# Nanobody variants against the archaeal protein PH0828

The target is PH0828, a putative gamma-glutamylcyclotransferase from Archaea, and the binder is a nanobody (VHH). All structures here are computed rather than measured, so read every effect on binding as a prediction.

Target sequence: MSYKEKSVRIAVYGTLRKGKPLHWYLKGAKFLGEDWIEGYQLYFEYLPYAVKGKGKLKVEVYEVDKETFERINEIEIGTGYRLVEVSTKFGKAFLWEWGSKPRGKRIKSGDFDEIR

Starting nanobody: ELQLVESGGGLVQAGGSLTVSCAASGRTSGLIQIGWSRQAPGKERELVAGILADGEIHYADTVKGRFTISRDNAKNTLYLQMNSLKPEDTAMYYCAAVIRNRNGLLAEYWGQGTQVTVSG

Folding the sequences together gives this model.
Amino acid sequence: MSYKEKSVRIAVYGTLRKGKPLHWYLKGAKFLGEDWIEGYQLYFEYLPYAVKGKGKLKVEVYEVDKETFERINEIEIGTGYRLVEVSTKFGKAFLWEWGSKPRGKRIKSGDFDEIR
Amino acid sequence: ELQLVESGGGLVQAGGSLTVSCAASGRTSGLIQIGWSRQAPGKERELVAGILADGEIHYADTVKGRFTISRDNAKNTLYLQMNSLKPEDTAMYYCAAVIRNRNGLLAEYWGQGTQVTVSG
């Protein structure tokens, strides 16, 4: 992972997406676009949970600086998500998946925008 | 559990000022973000202003320099002071917060909103 001189690419599917309350943490980040990634199922109970499984997941892909990445990572790891790398049409990106049994009901579309 | 109740909306003339408030009750420890969003008729909800966990404040470009967000921690109240109001600011204004609960999970809370109408 490159620091200080290069941006970090992340893929976000939940509370960091446009219009969601944590999106302020991405202020100044470069939005690359939307994508659908394979191999994830989305669940929701108070939080979105992306877990590995047969399905698709709607993501927004950003380039962020090291400081922004570390702030987000601290929040996500502290919550219980784990950092992984996924392939997107914009290249490889980091994503915070849920490594445990998910809570709540499945969002079959894989798109958290259905949840307000 | 956290409850958010907005108040202070109303009708105001263009160029005027208005302050809306958000009273928070219940558990407020573990705050990750609290702020204001708005939704005009027929438009998507948009972020207006926010305060992050470390106290850093952000504004949407459309309101920067005109709106001021602040908190009174003793009263558990969030404020949005809106100056130089324009008809384009007409919207339902929502308070929202993201809190880390005692189990380490994040939870998102929204109020019911307060209507701000700016007549020109």

Residues are numbered sequentially along each chain, with no antibody numbering scheme. The site centers on two helical stretches of the target. One displays the nonpolar and aromatic side chains of P21, L22, W24 and Y25, with K27 in the following loop. The other carries R71, I75, E76, G78 and T79. Target loop residues, including T15, Y46, L47 and R103, also contribute.

Each variant is compared with the baseline, the best design so far. Its changes carry forward only if it becomes the new baseline.

## 1. H58->V

With H58->V in CDR2, the nanobody is predicted to bind about as well as the starting design. Valine lies against target W24 and K27, as histidine does. Other contacts shift: binder I32 reaches target I75, for example, while binder Y59 loses its backbone hydrogen bond to target K27. The imidazole ring appears dispensable, but the baseline stays.

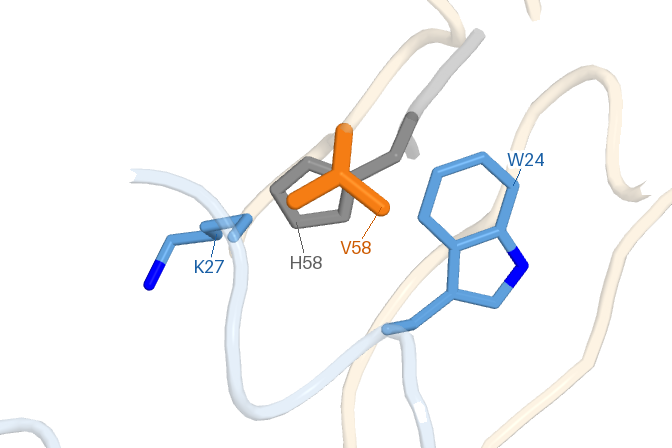
H58->V beside target W24 and K27, with the old side chain in gray, the new one in orange and target residues in blue. In every panel, a dashed line is a polar contact in that particular model; the text counts only contacts that most of the models share.

## 2. L52->H + E108->D

The pair L52->H + E108->D is predicted to bind much worse. In the baseline, L52 in CDR2 rests on target Y25, and E108 in CDR3 on target P21. Histidine makes the first contact more polar and aspartate shortens the reach of the second. Either could be costly, but the variant has no reliable bound model to examine.

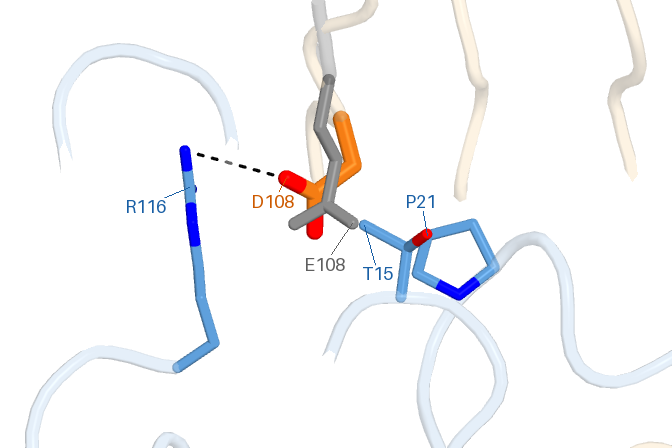
E108->D with target T15, P21 and R116.

## 3. L52->Y

L52->Y alone is also predicted to bind much worse. The nanobody cannot be placed with confidence, so the new contacts are unknown. Although tyrosine could in principle stack with target Y25, its larger, rigid ring may not fit the space that leucine occupies.

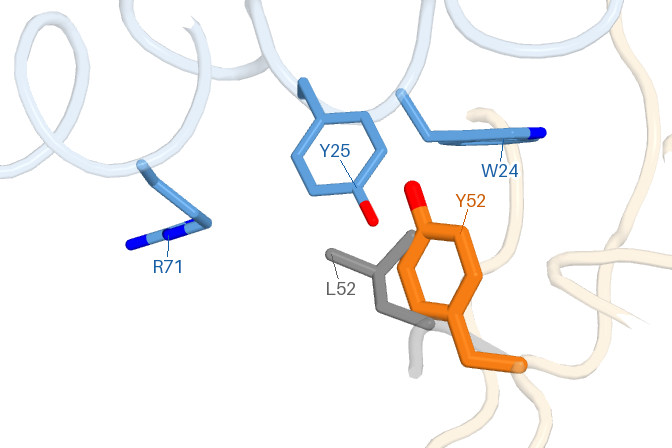
L52->Y near target W24, Y25 and R71.

## 4. L52->V

The L52->V variant is predicted to bind far worse, and its placement is again uncertain. Valine is hydrophobic like leucine, but it is shorter and branches closer to the backbone. Taken with the tyrosine result, this suggests that packing against target Y25 depends on shape as well as hydrophobicity.

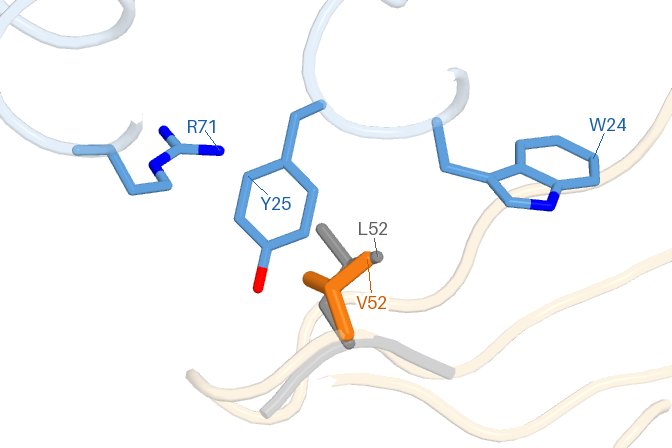
L52->V with target W24, Y25 and R71.

## 5. A53->G

Predicted binding is essentially unchanged by A53->G in CDR2. Alanine makes a backbone hydrogen bond to target Y25, whereas glycine only grazes that residue. The contacts do not explain why this loss costs so little. The baseline keeps alanine.

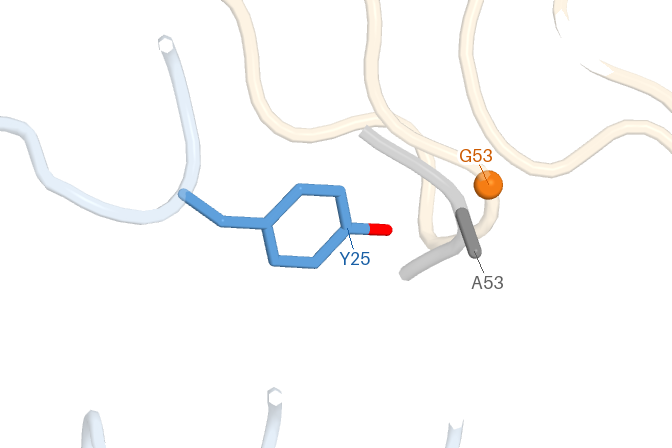
A53->G next to target Y25.

## 6. A107->F

A107->F in CDR3 gives a design that is predicted to bind worse. Alanine sits at the fringe of target Y46 and L47, which might seem to offer a surface for an aromatic ring. No dependable complex emerges with phenylalanine, however, perhaps because the ring is hard to accommodate in this part of the loop.

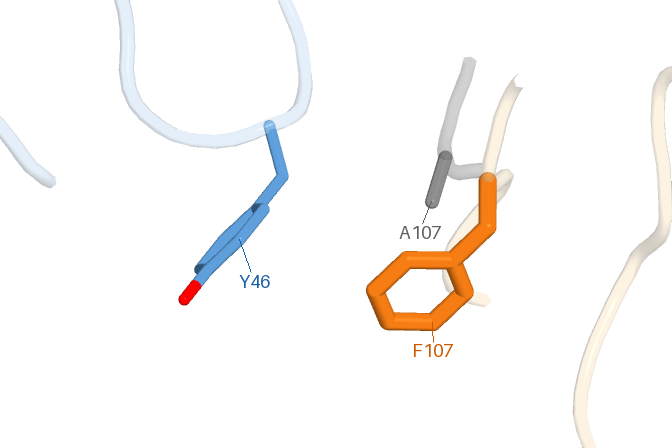
A107->F beside target Y46.

## 7. L106->W

With L106->W, the nanobody is predicted to bind much worse. This CDR3 leucine lies against target L47 and T79. The variant's binding geometry is unresolved, but a plausible reading is that the broad, stiff indole cannot settle into the same space.

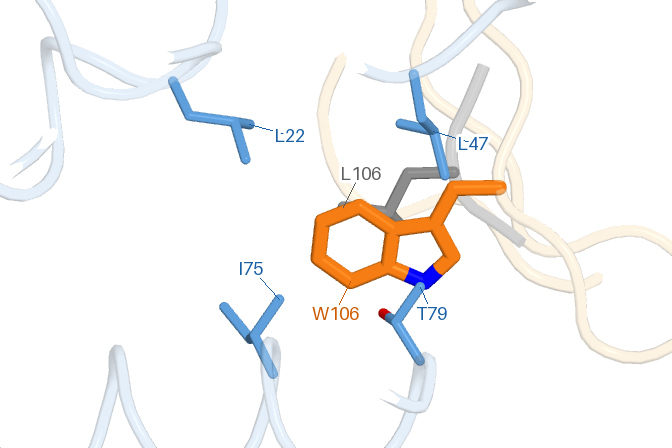
L106->W among target L22, L47, I75 and T79.

## 8. H58->Y + G104->N

Together, H58->Y + G104->N give a variant predicted to bind far worse. Binder H58 contacts target W24 and K27, while G104 in CDR3 skims target G78 and T79. Tyrosine might crowd its neighbors, or asparagine might disturb a turn that needs glycine. With no trustworthy model and neither change tested alone, the cause remains open.

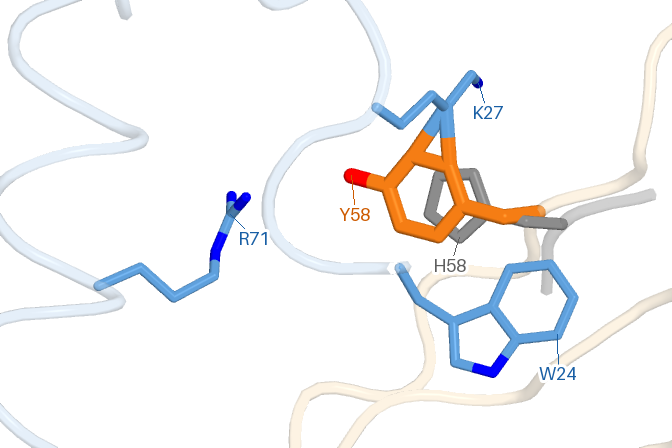
H58->Y with target W24, K27 and R71.

## 9. H58->M + L105->E

H58->M + L105->E leaves predicted binding about level. Methionine preserves the packing against target W24 and K27. In CDR3, glutamate exchanges leucine's nonpolar contact with target L47 for a salt bridge to target R103, and framework L47 of the binder loses touch with target G19. A salt bridge must repay the cost of stripping water from its charges, which may be why the exchange brings no net gain. The starting design is still the baseline.

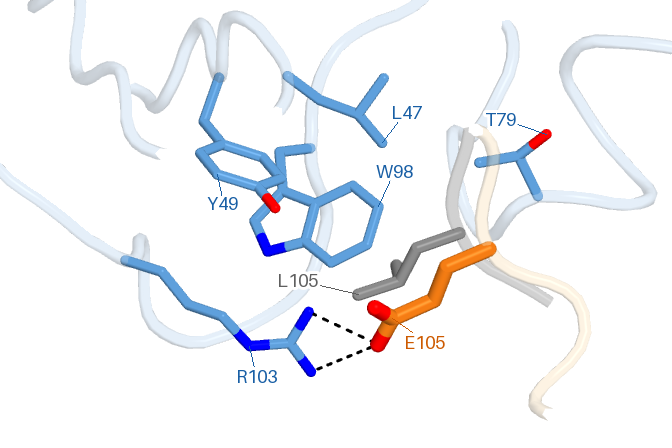
L105->E with target L47, Y49, T79, W98 and R103.

## 10. Q33->V

The Q33->V variant is predicted to bind better. Glutamine at this CDR1 position lies against target P21 and W24, whereas valine meets P21 and L22. Binder I32 also gains contact with target I75, and binder L105 with target W98. A compact hydrocarbon side chain probably suits this nonpolar patch better than an amide that needs hydrogen-bond partners. This variant becomes the baseline.

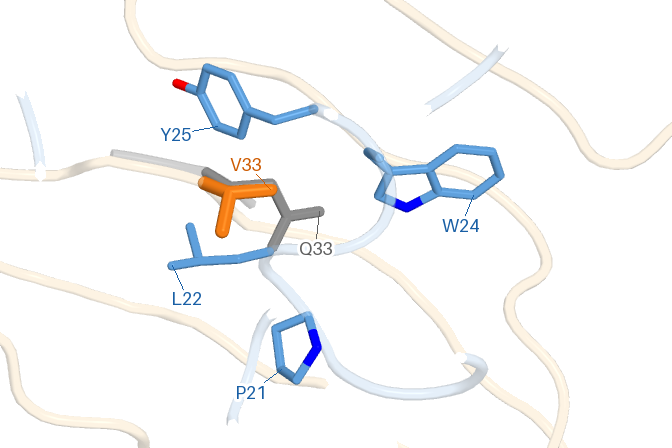
Q33->V facing target P21, L22, W24 and Y25.

## 11. V33->M + L105->F

Against the new baseline, V33->M + L105->F is predicted to bind worse. Methionine contacts target P21 and W24, as glutamine does, and gives up L22. Binder L105 packs against target W98 and R103 in this baseline, but phenylalanine only brushes T79 and W98. Other losses include binder I32 against target L22 and binder V98 against target P21. The larger side chains may loosen the fit, though their effects cannot be separated.

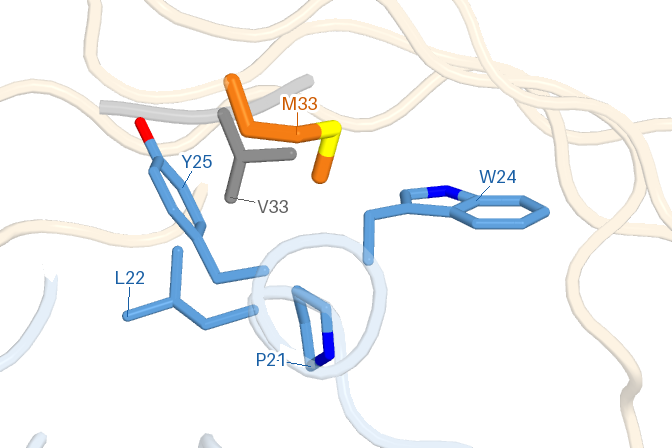
V33->M with target P21, L22, W24 and Y25.

## 12. G50->S

G50->S in CDR2 yields a nanobody predicted to bind much worse. Glycine has little contact with target W24, while serine both packs against it and forms a hydrogen bond. Elsewhere, binder A53 and Y59 lose their backbone hydrogen bonds to target Y25 and K27, respectively, and binder D61 loses its salt bridge to K27. Even a small side chain here may hold the surfaces apart, so judge a new contact by what happens around it.

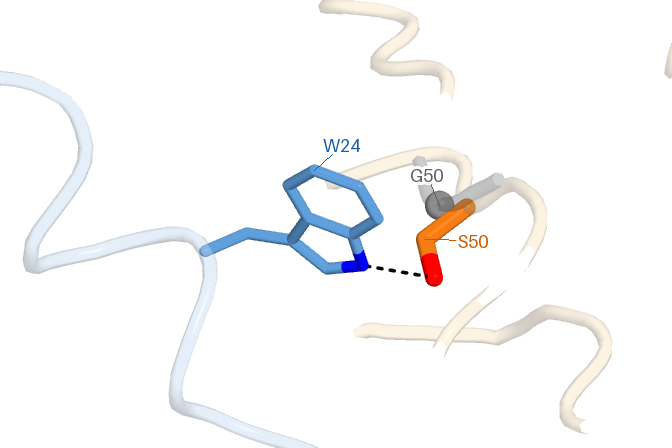
G50->S beside target W24.

## 13. Y59->V

After Y59->V in CDR2, the design is predicted to bind about the same. The backbone hydrogen bond to target K27 disappears, leaving valine in marginal contact with W24 and K27, and binder D61 loses its salt bridge as well. These losses also occur with G50->S, so they alone are unlikely to explain that large drop. Tyrosine is retained.

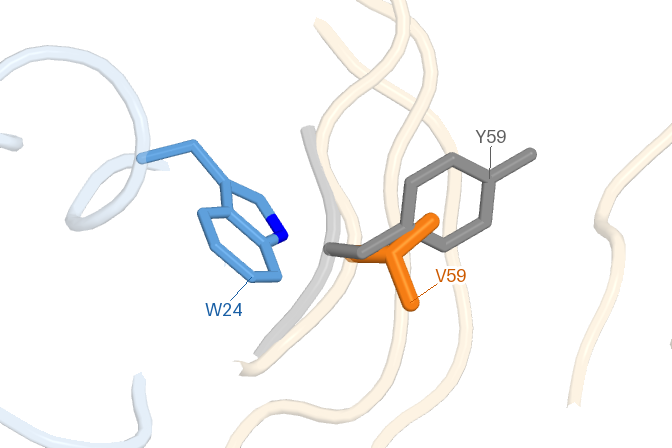
Y59->V near target W24.

## 14. A107->I

With A107->I, the nanobody is predicted to bind better. Alanine touches target Y46 in the current baseline, yet isoleucine has no persistent target contact. Binder V33 gains target W24 and binder L105 gains target L47, while binder I32 loses target L22 and I75, and binder L47 loses target G19. This mixed picture does not explain the gain, although the branched side chain might help shape CDR3. The baseline now carries Q33->V + A107->I.

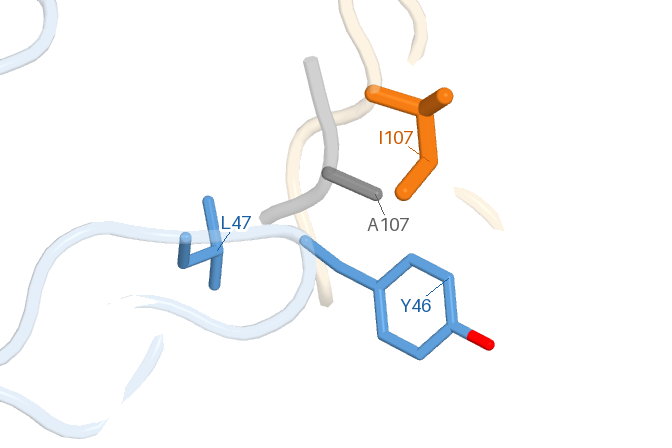
A107->I with target Y46 and L47.

## 15. G30->S

G30->S in CDR1 makes no appreciable difference to predicted binding. Neither residue keeps contact with the target, and the change is not adopted. The same substitution is costly at binder position 50, probably because target W24 is so close there.

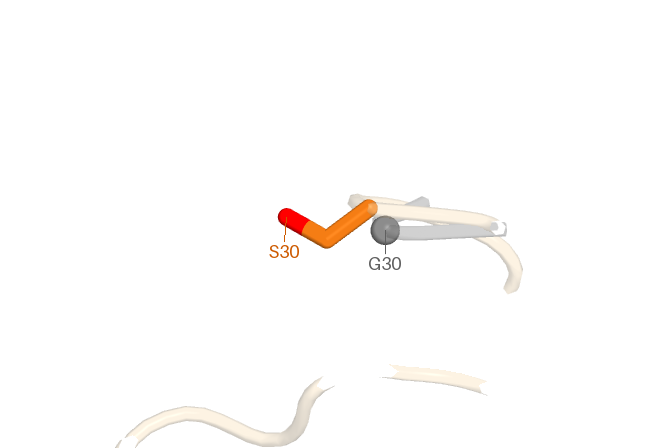
G30->S, with no target residue near enough to be drawn.

## 16. L52->V

On the current baseline, L52->V is predicted to bind worse. Leucine now spans target W24 and Y25, while valine reaches only Y25. The penalty is milder than in variant 4, but both results suggest that leucine's extra length is useful against these aromatic rings.

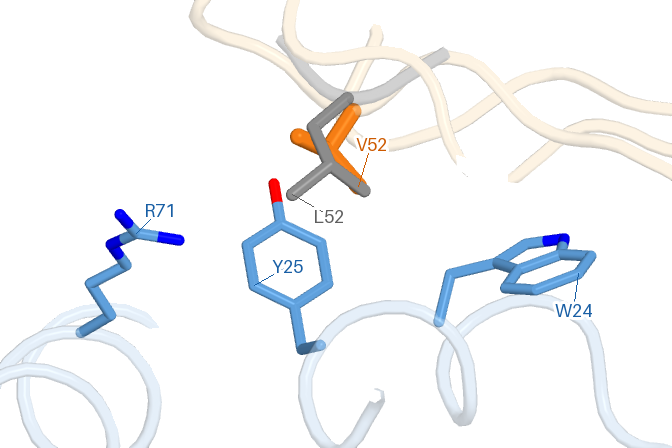
L52->V alongside target W24, Y25 and R71.

## 17. D54->S + L106->R

The combination D54->S + L106->R is predicted to bind better. In CDR2, serine gives up aspartate's salt bridge to target R71 and finds no lasting partner, although binder E56 still pairs with R71.

Binder L106 makes only light contacts in this baseline. Arginine packs along target L47, I75 and T79, hydrogen-bonds to T15 and T79, and forms a salt bridge with E76. Its flexible stem and charged tip seem suited to this mixed surface, which makes it the likelier source of the gain, but neither change is tested alone. Both carry forward.

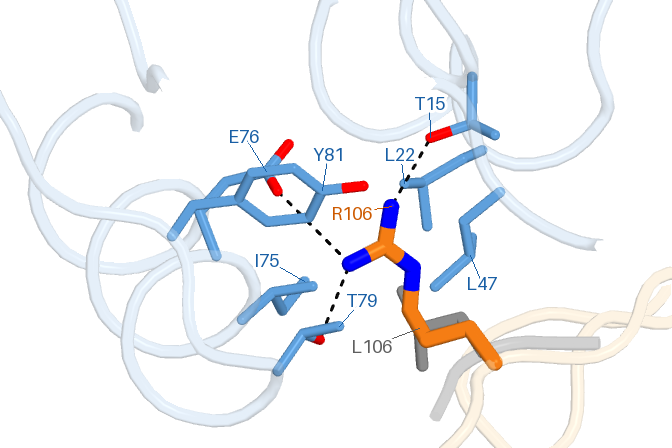
L106->R among target T15, L22, L47, I75, E76, T79 and Y81.

## The final design and what the target wants

The best design carries Q33->V + D54->S + L106->R + A107->I and is predicted to bind much better than the start, with a confidently modeled interface.

Final nanobody: ELQLVESGGGLVQAGGSLTVSCAASGRTSGLIVIGWSRQAPGKERELVAGILASGEIHYADTVKGRFTISRDNAKNTLYLQMNSLKPEDTAMYYCAAVIRNRNGLRIEYWGQGTQVTVSG

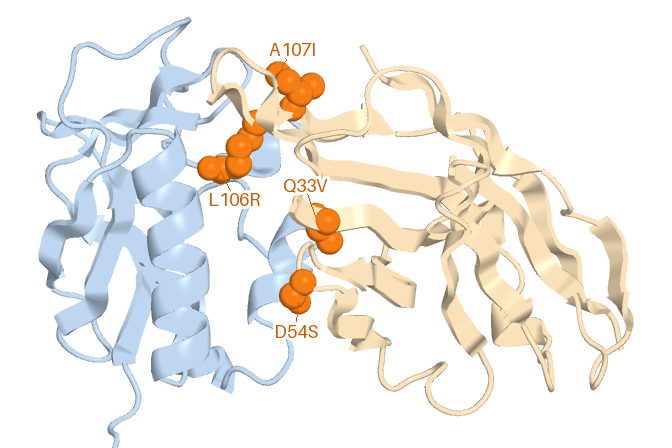
The final complex, with the target in pale blue, the binder in pale orange and side chains that differ from the start as orange spheres.

Against the target helix from P21 to Y25, the predictions favor closely fitted nonpolar side chains: valine at binder position 33 and leucine at 52, with glycine at 50 apparently leaving room for target W24. Binder I32 and A53 add backbone hydrogen bonds to target Y25, while binder V98, E108 and W110 gather around target P21.

At the other helix, the favored design uses long, basic side chains. Binder R100 hydrogen-bonds to target T79 and the backbone of I75 and G78. Binder R106, introduced together with S54, reaches target E76. Isoleucine is preferred at binder position 107, perhaps for loop shape, and positions 30, 53, 58, 59 and 105 each tolerate some substitution.

The predictions argue against shortening or enlarging binder L52, adding a side chain at 50, or placing bulky aromatic rings at 106 and 107.